Scientist: The binder covers a patch of a Caulobacteraceae cupin domain-containing protein that includes a short helix and an arginine-bearing loop.

The target sequence is MTMIALKAGVAVPELTAWGSPETMGGATLEGDVQISGRTLLGTGRSRQSAGWYAATKGRFRLVYPFQEYATLIEGSLSLTDEATGETVWFEPGDSWIIPKGTPMIWEIHDERAVKHFMVSFDDL

The starting minibinder, our first parent, is LKFKNLDKKLAELAVKEALEKFEGEEDAEILDAYSLKVGDSTIVRLAVKFPDGEVAGVGVNVDPNTGKITGMAMMFVADTEEEAIKIVKAR

Structure prediction before any mutation:
């Protein structure tokens, strides 16, 4: 396995449908959120994986089942940590770190938001 | 296994197809299943034991009119089969 470069400005690759927020254990709050992605490191069932993720316009809740580091690539996204009530807005190039167990609200303000991610189901 | 007749049958067919696409995990064991409707979609939540002994929850999005799988993702990892079944059925 060799380095996989995730360069700024490259087109979003073809993504595979992953379902809706409910498919991933969350709950849709507003809109018709459709999730898609492409795993680049690991597999779809790996305890650690990295790749592409996209979600269409809307709002959903997810209690994070994994640790996440991610960078927004496309779109306008706001994230609310329900434990603190804080909302942060993200633009392409911005990153976040979300600990496993954090109750999050995602709001996608454009037609979609696209991120690069790395996740781990393991406790730290 | 604790499946309802209709839901279990649809869930088993959809899951078998999804697990094949899950990189050849056809030997995975389905411990239990729960389905729910969201809009026009049916979500099937599965408690699964993989061949390496890992226990997890997998969500599968199914078009109820065609029976086609329209999405699939891992939901959680669990320490025991009982825990996975409990989470899947808790909604």
């Amino acid at each position: 396995m060799t380095m996989i470069a995730l360069k700024a400005g490259v087109a979003v690759p073809e993504l595979t449908a992953w379902g809706s927020p409910e498919t991933m254990g969350g709950a849709t709050l507003e809109g018709d959120v459709q999730i898609s992605g492409r795993t680049l490191l690991g597999t779809g069932r790996s305890r650690q994986s990295a790749g592409w993720y996209a979600a269409t316009k809307g709002r959903f809740r997810l209690v994070y089942p994994f640790q996440e580091y991610a960078t927004l690539i496309e779109g306008s996204l706001s994230l609310t940590d329900e434990a603190t009530g804080e909302t942060v807005w993200f633009e392409p190039g911005d990153s976040w770190i979300i600990p496993k167990g954090t109750p999050m609200i995602w709001e996608i303000h454009d037609e979609r938001a696209v991120k690069h991610f790395m996740v781990s189901f393991d406790d730290l | 296994l604790k499946f309802k007749n209709l839901d279990k049958k649809l869930a088993e067919l959809a899951v078998k197809e999804a697990l094949e696409k899950f990189e050849g995990e056809e030997d995975a064991e389905i411990l239990d299943a729960y389905s729910l409707k969201v809009g026009d979609s049916t979500i099937v939540r599965l408690a699964v034991k993989f061949p390496d002994g890992e226990v997890a929850g997998v969500g599968v999005n199914v078009d109820p009119n065609t029976g086609k799988i329209t999405g699939m993702a891992m939901m959680f990892v669990a320490d025991t089969e009982e825990e996975a079944i409990k989470i899947v059925k808790a909604r």

Colleague: All structures and binding outcomes here are computed predictions, not experimental measurements. Mutations are always in the binder, and the residues they contact are the target's.

Scientist: Consider F22L+E54S+M75I. F22 rests on target G44 and R45, E54 forms salt bridges with R45 and R47, and M75 lies against M24. Does predicted binding rise, fall or hold?

Colleague: It falls. I75 keeps M24, but L22 and S54 only graze R45. Losing the bridges without replacement packing probably hurts.

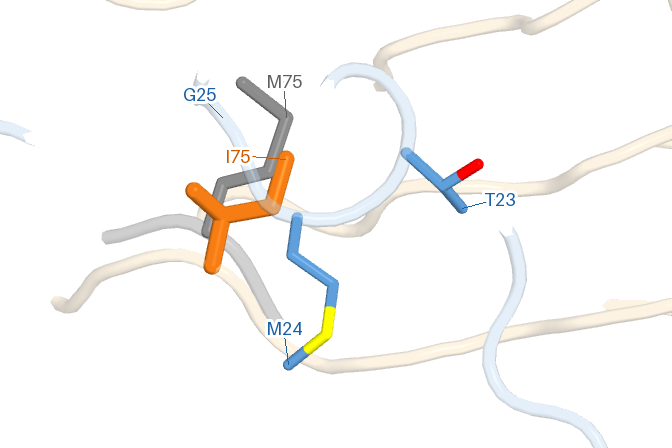
M75I near target T23, M24 and G25, with old side chains gray, new ones orange and target residues blue. These views use one predicted model apiece and draw its polar contacts as dashes; only those that persist from model to model count as bonds in the text.

Scientist: E25 and D52 both pair with target R45, and I43 touches E22. Is E25Y+I43R+D52Q a predicted gain, loss or neutral?

Colleague: A loss. R43 bonds to target S20 and E22, and Y25 meets G44 and R45, but Q52 disengages. Removing two acids beside an arginine likely outweighs the additions.

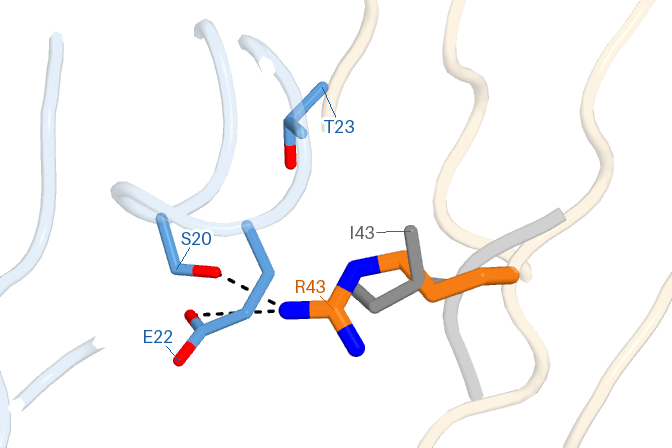
I43R near target S20, E22 and T23.

Scientist: How does E23D+E54W look? E23 touches target T43, and E54 bridges both arginines.

Colleague: Unremarkable, with predicted binding about unchanged. D23 touches target R45, and W54 lies against R45 and R47. An aromatic face may substitute for charge pairing.

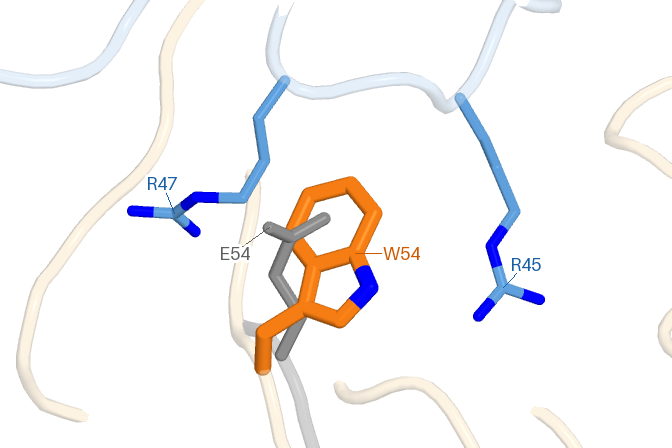
E54W near target R45 and R47.

Scientist: Characterise E25N+N61E+M72F. E25 pairs with target R45, N61 touches G19 and T23, and M72 hydrogen-bonds to W18 through the backbone.

Colleague: Essentially unchanged predicted binding. N25 hydrogen-bonds to target R45, E61 to S20 and T23, and F72 keeps the backbone link. The new bonds may merely offset the lost bridge.

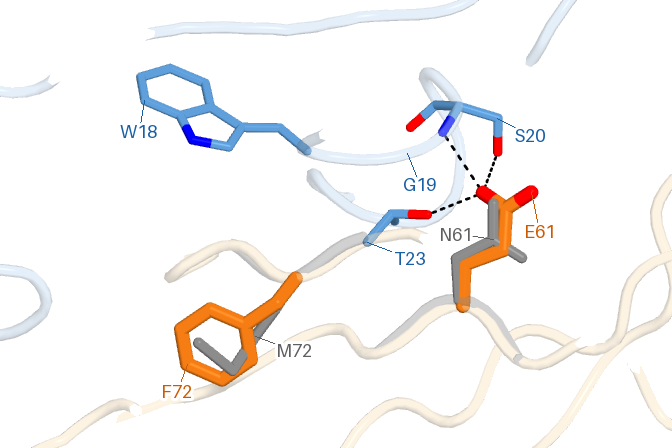
N61E and M72F near target W18, G19, S20 and T23.

Scientist: Would T70F+M75F+V77W mature affinity? T70 grazes target A17, M75 touches M24, and V77 sits against R47 and F121.

Colleague: No, predicted affinity erodes. The binder shifts: F70 makes no lasting contact, F75 leaves target M24 for R45, and W77 adds a bond to R45's backbone. This much bulk probably disturbs the strand's fit.

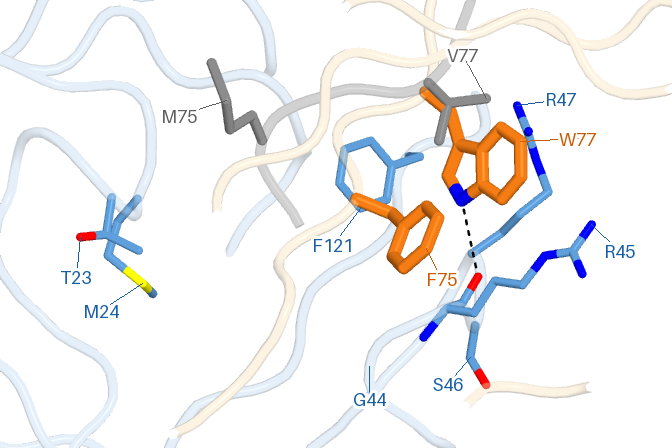
V77W and M75F near target M24, R45, R47 and F121.

Scientist: Consider M74E+F76Y. M74 contacts target R45 and F121, while F76 brushes F121. Which way does binding move?

Colleague: Sharply down in the prediction, with no reliable bound arrangement. A charge beside target F121 could be costly, but the tyrosine may also contribute.

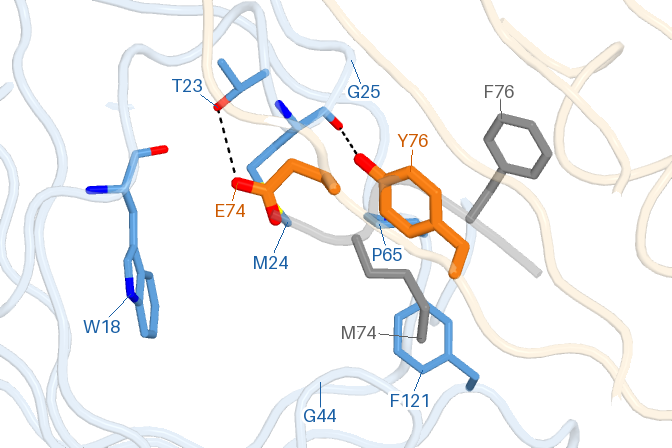
M74E and F76Y near target M24, P65 and F121.

Scientist: Label F22L+I43A+R45E+A73R. F22 touches target G44 and R45, I43 touches E22, and A73 touches M24. The binder's R45 skims E22, G25 and G26.

Colleague: A predicted loss. The binder moves, with E45 bonding to target T23, R73 meeting W18, L22 retaining G44, and A43 leaving E22. Reversing a charge near target E22 and crowding position 73 are plausible causes.

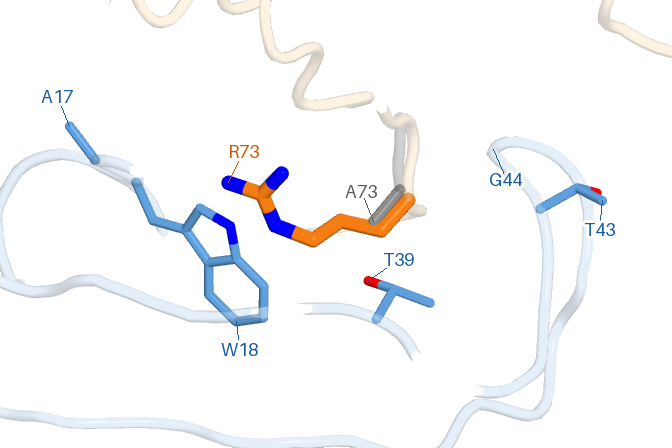
A73R near target A17, W18, T43 and G44, with the old binder overlaid on the new pose.

Scientist: How does I43V+N61K look? I43 contacts target E22, and N61 contacts G19 and T23.

Colleague: Promising: predicted binding improves, and this becomes the parent. V43 keeps E22, K61 keeps G19, and binder R45 settles against target G25. These modest contact changes leave the gain largely unexplained.

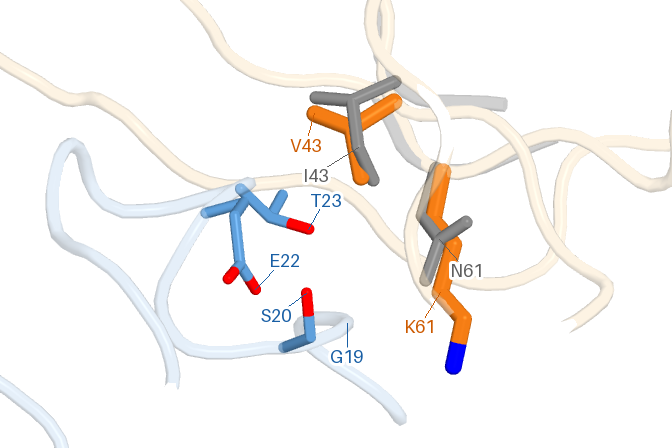
N61K and I43V near target G19, S20, E22 and T23.

Scientist: Characterise L10I+M72F. L10 has no regular target contact, and M72 now only skims target A17 to G19 and T23.

Colleague: Predicted binding stays about level. Neither replacement changes those contacts, so the ring apparently adds little.

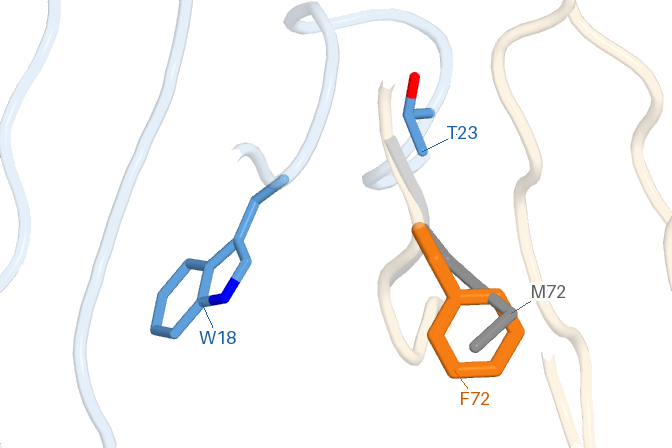
M72F near target W18 and T23.

Scientist: Would E23D+T70S+G71P+F76Y mature affinity? All four make glancing contacts: E23 with target T43 and G44, T70 with A17, G71 around W18, and F76 with P65 and F121.

Colleague: No, predicted affinity drops steeply. Y76 gains contacts, including target M24 and F66, but the binder shifts and E54 loses its R47 bridge. Proline, lacking a backbone NH, may distort the strand.

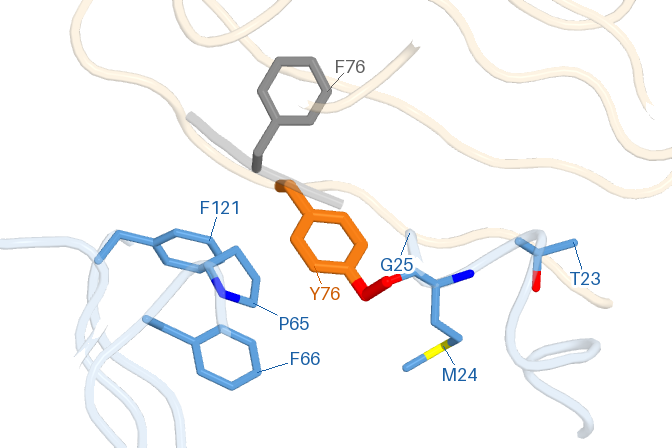
F76Y near target M24, P65, F66 and F121.

Scientist: Consider S35T+V77G. S35 makes no consistent contact, while V77 nestles against target R47 and F121. What happens to binding?

Colleague: It is predicted to weaken. T35 stays uninvolved, G77 hardly reaches either partner, and E54 loses its R47 bridge. Removing valine probably costs both packing and strand rigidity.

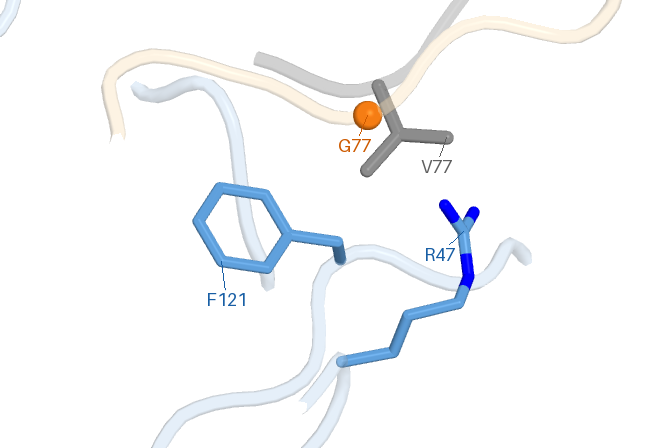
V77G near target R47 and F121.

Scientist: Gain, loss or neutral for F22L+M72F+F76V? F22 touches target G44 and R45, M72 skims the W18 region, and F76 brushes P65 and F121.

Colleague: A predicted gain, giving a new parent. L22 keeps target R45, F72 remains peripheral, V76 fits against P65 and F121, and binder D79 bridges R47. The smaller, strand-favoring valine may seat better, though it is not tested alone.

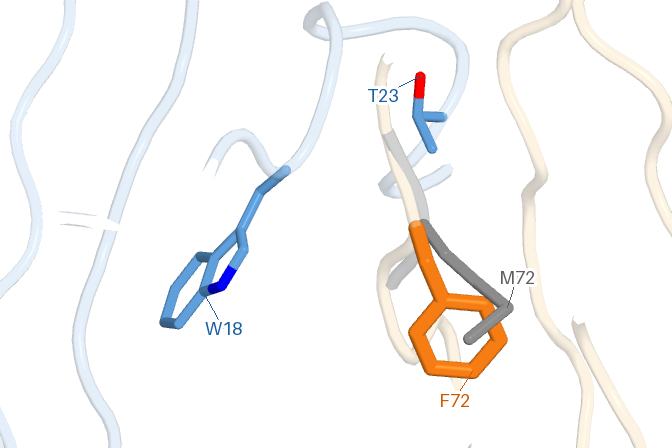
M72F near target W18 and T23.

Scientist: How does M74I+M75I+I87Y+A90M look? M74 contacts target R45 and F121, M75 contacts M24 and G25, I87 contacts P65, and A90 has no steady partner.

Colleague: Promising: predicted binding improves, so all four carry forward. I74 keeps F121, I75 keeps both partners, Y87 spans V63 and P65, and M90 reaches V63. Binder A78 adds a backbone bond to R47. Wider hydrophobic coverage and a stiffer strand may both help.

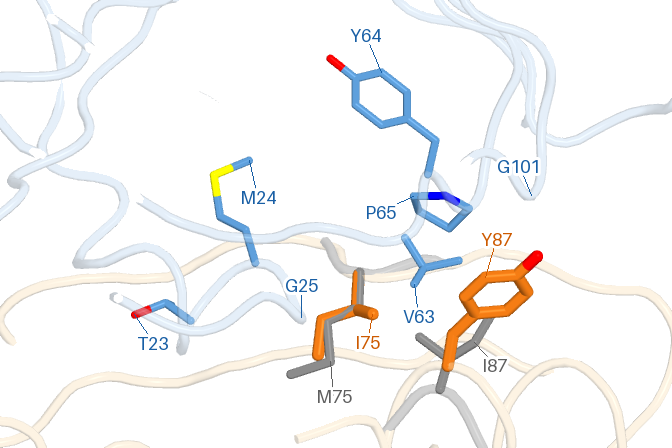
M75I and I87Y near target M24, G25, V63 and P65.

Scientist: Characterise V38I+E54F+A73G+A78S. V38 touches target E22, E54 bridges both arginines, A73 touches T23 and M24, and A78 bonds to R47.

Colleague: About the same predicted binding, so the parent stays. I38 keeps E22, while G73 and S78 loosen their contacts. F54 lies against target R45, and binder L22 gains a backbone bond there, perhaps compensating.

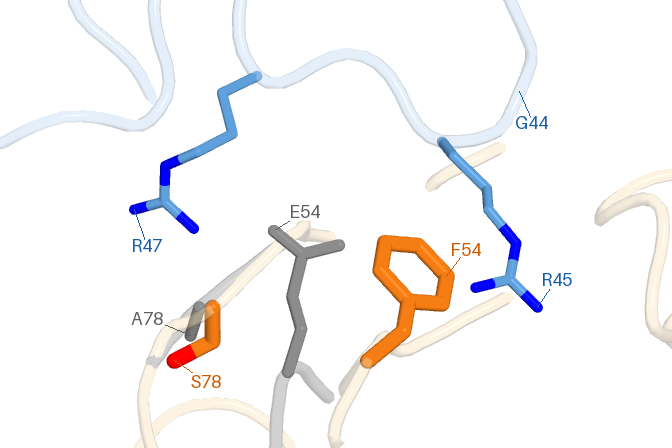
E54F and A78S near target G44, R45 and R47.

Scientist: Would V58A+Y87W mature affinity? V58 grazes target T23, and Y87 covers V63 and P65.

Colleague: No, predicted affinity falls heavily. A58 loses touch, W87 moves to target G25, and E54 releases R47. Tryptophan may not fit tyrosine's site, although shrinking V58 could also matter.

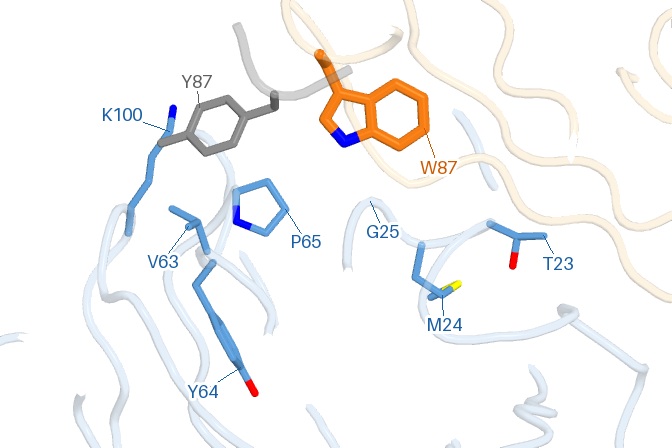
Y87W near target G25, V63 and P65.

Scientist: Consider R45H+V58T+F72I+I75V. Binder R45 hydrogen-bonds to the backbone of target E22 and G26. V58 grazes T23, F72 skims the W18 region, and I75 covers M24 and G25. Up, down or level?

Colleague: Far down in predicted binding. H45 keeps only the E22 bond, V75 loses G25, T58 disengages, and I72 stays marginal. Shorter side chains probably loosen the hold on this stretch.

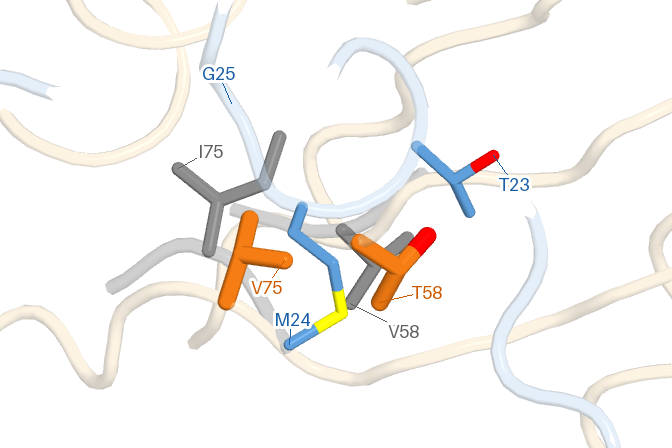
I75V and V58T near target T23, M24 and G25.

Scientist: Label F50Y+I75M+V77P+Y87I. F50 touches target R45, I75 covers M24 and G25, V77 meets both arginines and F121, and Y87 covers V63 and P65.

Colleague: A large predicted loss. Y50 keeps its contact, but M75 loses G25, P77 loses R45, and I87 detaches. A proline in the strand and the missing tyrosine are both suspects.

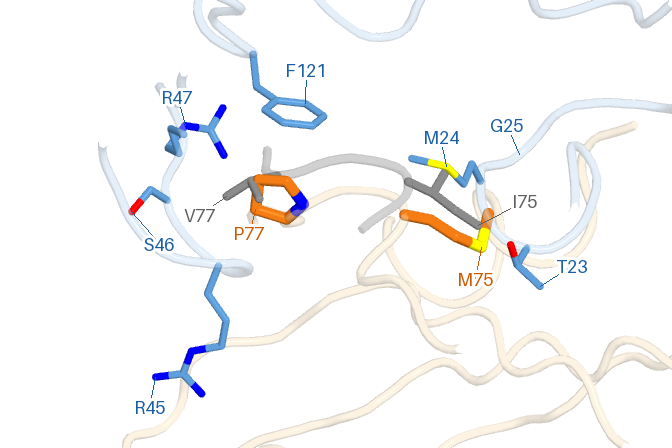
I75M and V77P near target M24, G25, R45, R47 and F121.

Scientist: How does F50D+F72P+V76F+V77L look? F50 touches target R45, F72 skims the W18 region, V76 meets P65 and F121, and V77 meets both arginines and F121.

Colleague: Very poor; predicted binding deteriorates greatly. The binder shifts, with D50 disengaged, P72 against A17 and W18, F76 reaching T23 to G25, and L77 leaving R45. Binder D52 and E54 lose their R45 bridges, perhaps because F50 no longer supports that arginine.

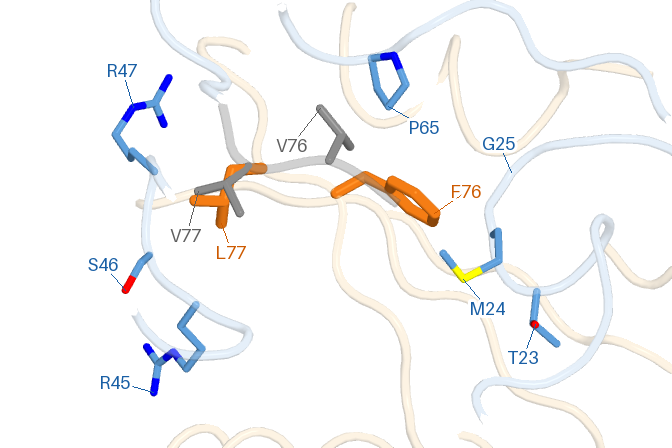
V77L and V76F near target M24, R45, R47 and P65.

Scientist: Characterise G71P+F72M+V77A+Y87I. G71 and F72 skim the target's W18 region, V77 meets both arginines and F121, and Y87 covers V63 and P65.

Colleague: Severely impaired predicted binding, with no trustworthy placement to inspect. Another strand proline and two reduced anchors could each contribute.

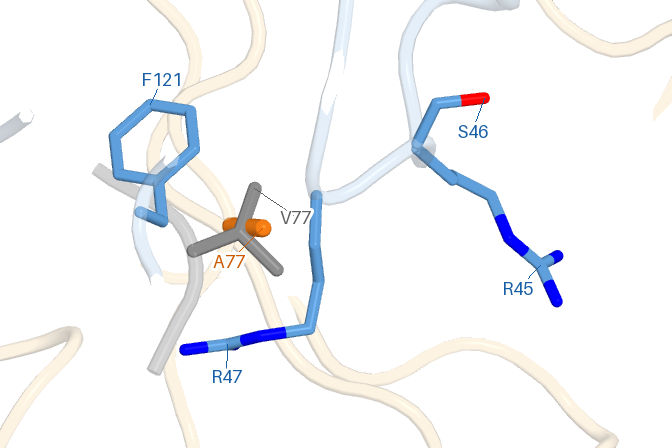
V77A near target R45, S46, R47 and F121.

Scientist: Which design is best overall?

Colleague: The one carrying F22L+I43V+N61K+M72F+M74I+M75I+F76V+I87Y+A90M. It is predicted to bind far better than the start, with a confidently modelled interface.

Its sequence is LKFKNLDKKLAELAVKEALEKLEGEEDAEILDAYSLKVGDSTVVRLAVKFPDGEVAGVGVKVDPNTGKITGFAIIVVADTEEEAIKYVKMR

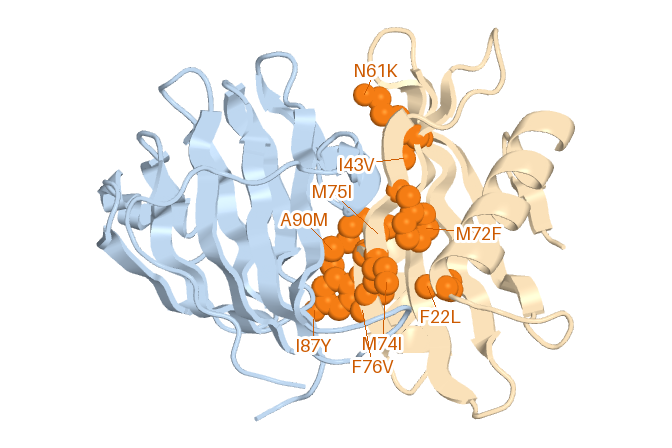
The final complex, with target pale blue, binder pale orange and side chains differing from the start as orange spheres.

Scientist: What does this target want from a binder?

Colleague: The predictions favor a compact hydrophobic strand at binder positions 73 to 77, with alanine followed by branched isoleucines and valines against target T23 to G25, P65 and F121. Binder Y87 and M90 extend that cover to V63.

Around target R45 and R47, they favor acids at binder 52, 54 and 79, alongside F50, though mutants with an aromatic at 54 hold level. Binder R45 reaches the backbone of target E22 and G26, aliphatic residues at 36, 38 and 43 flank E22, and E83 pairs with target K100.

They disfavor prolines in the contact strand, charges at binder 73 or 74, tyrosine at 76, and replacing V77 or Y87. Since every mutant combines mutations, these preferences remain inferences.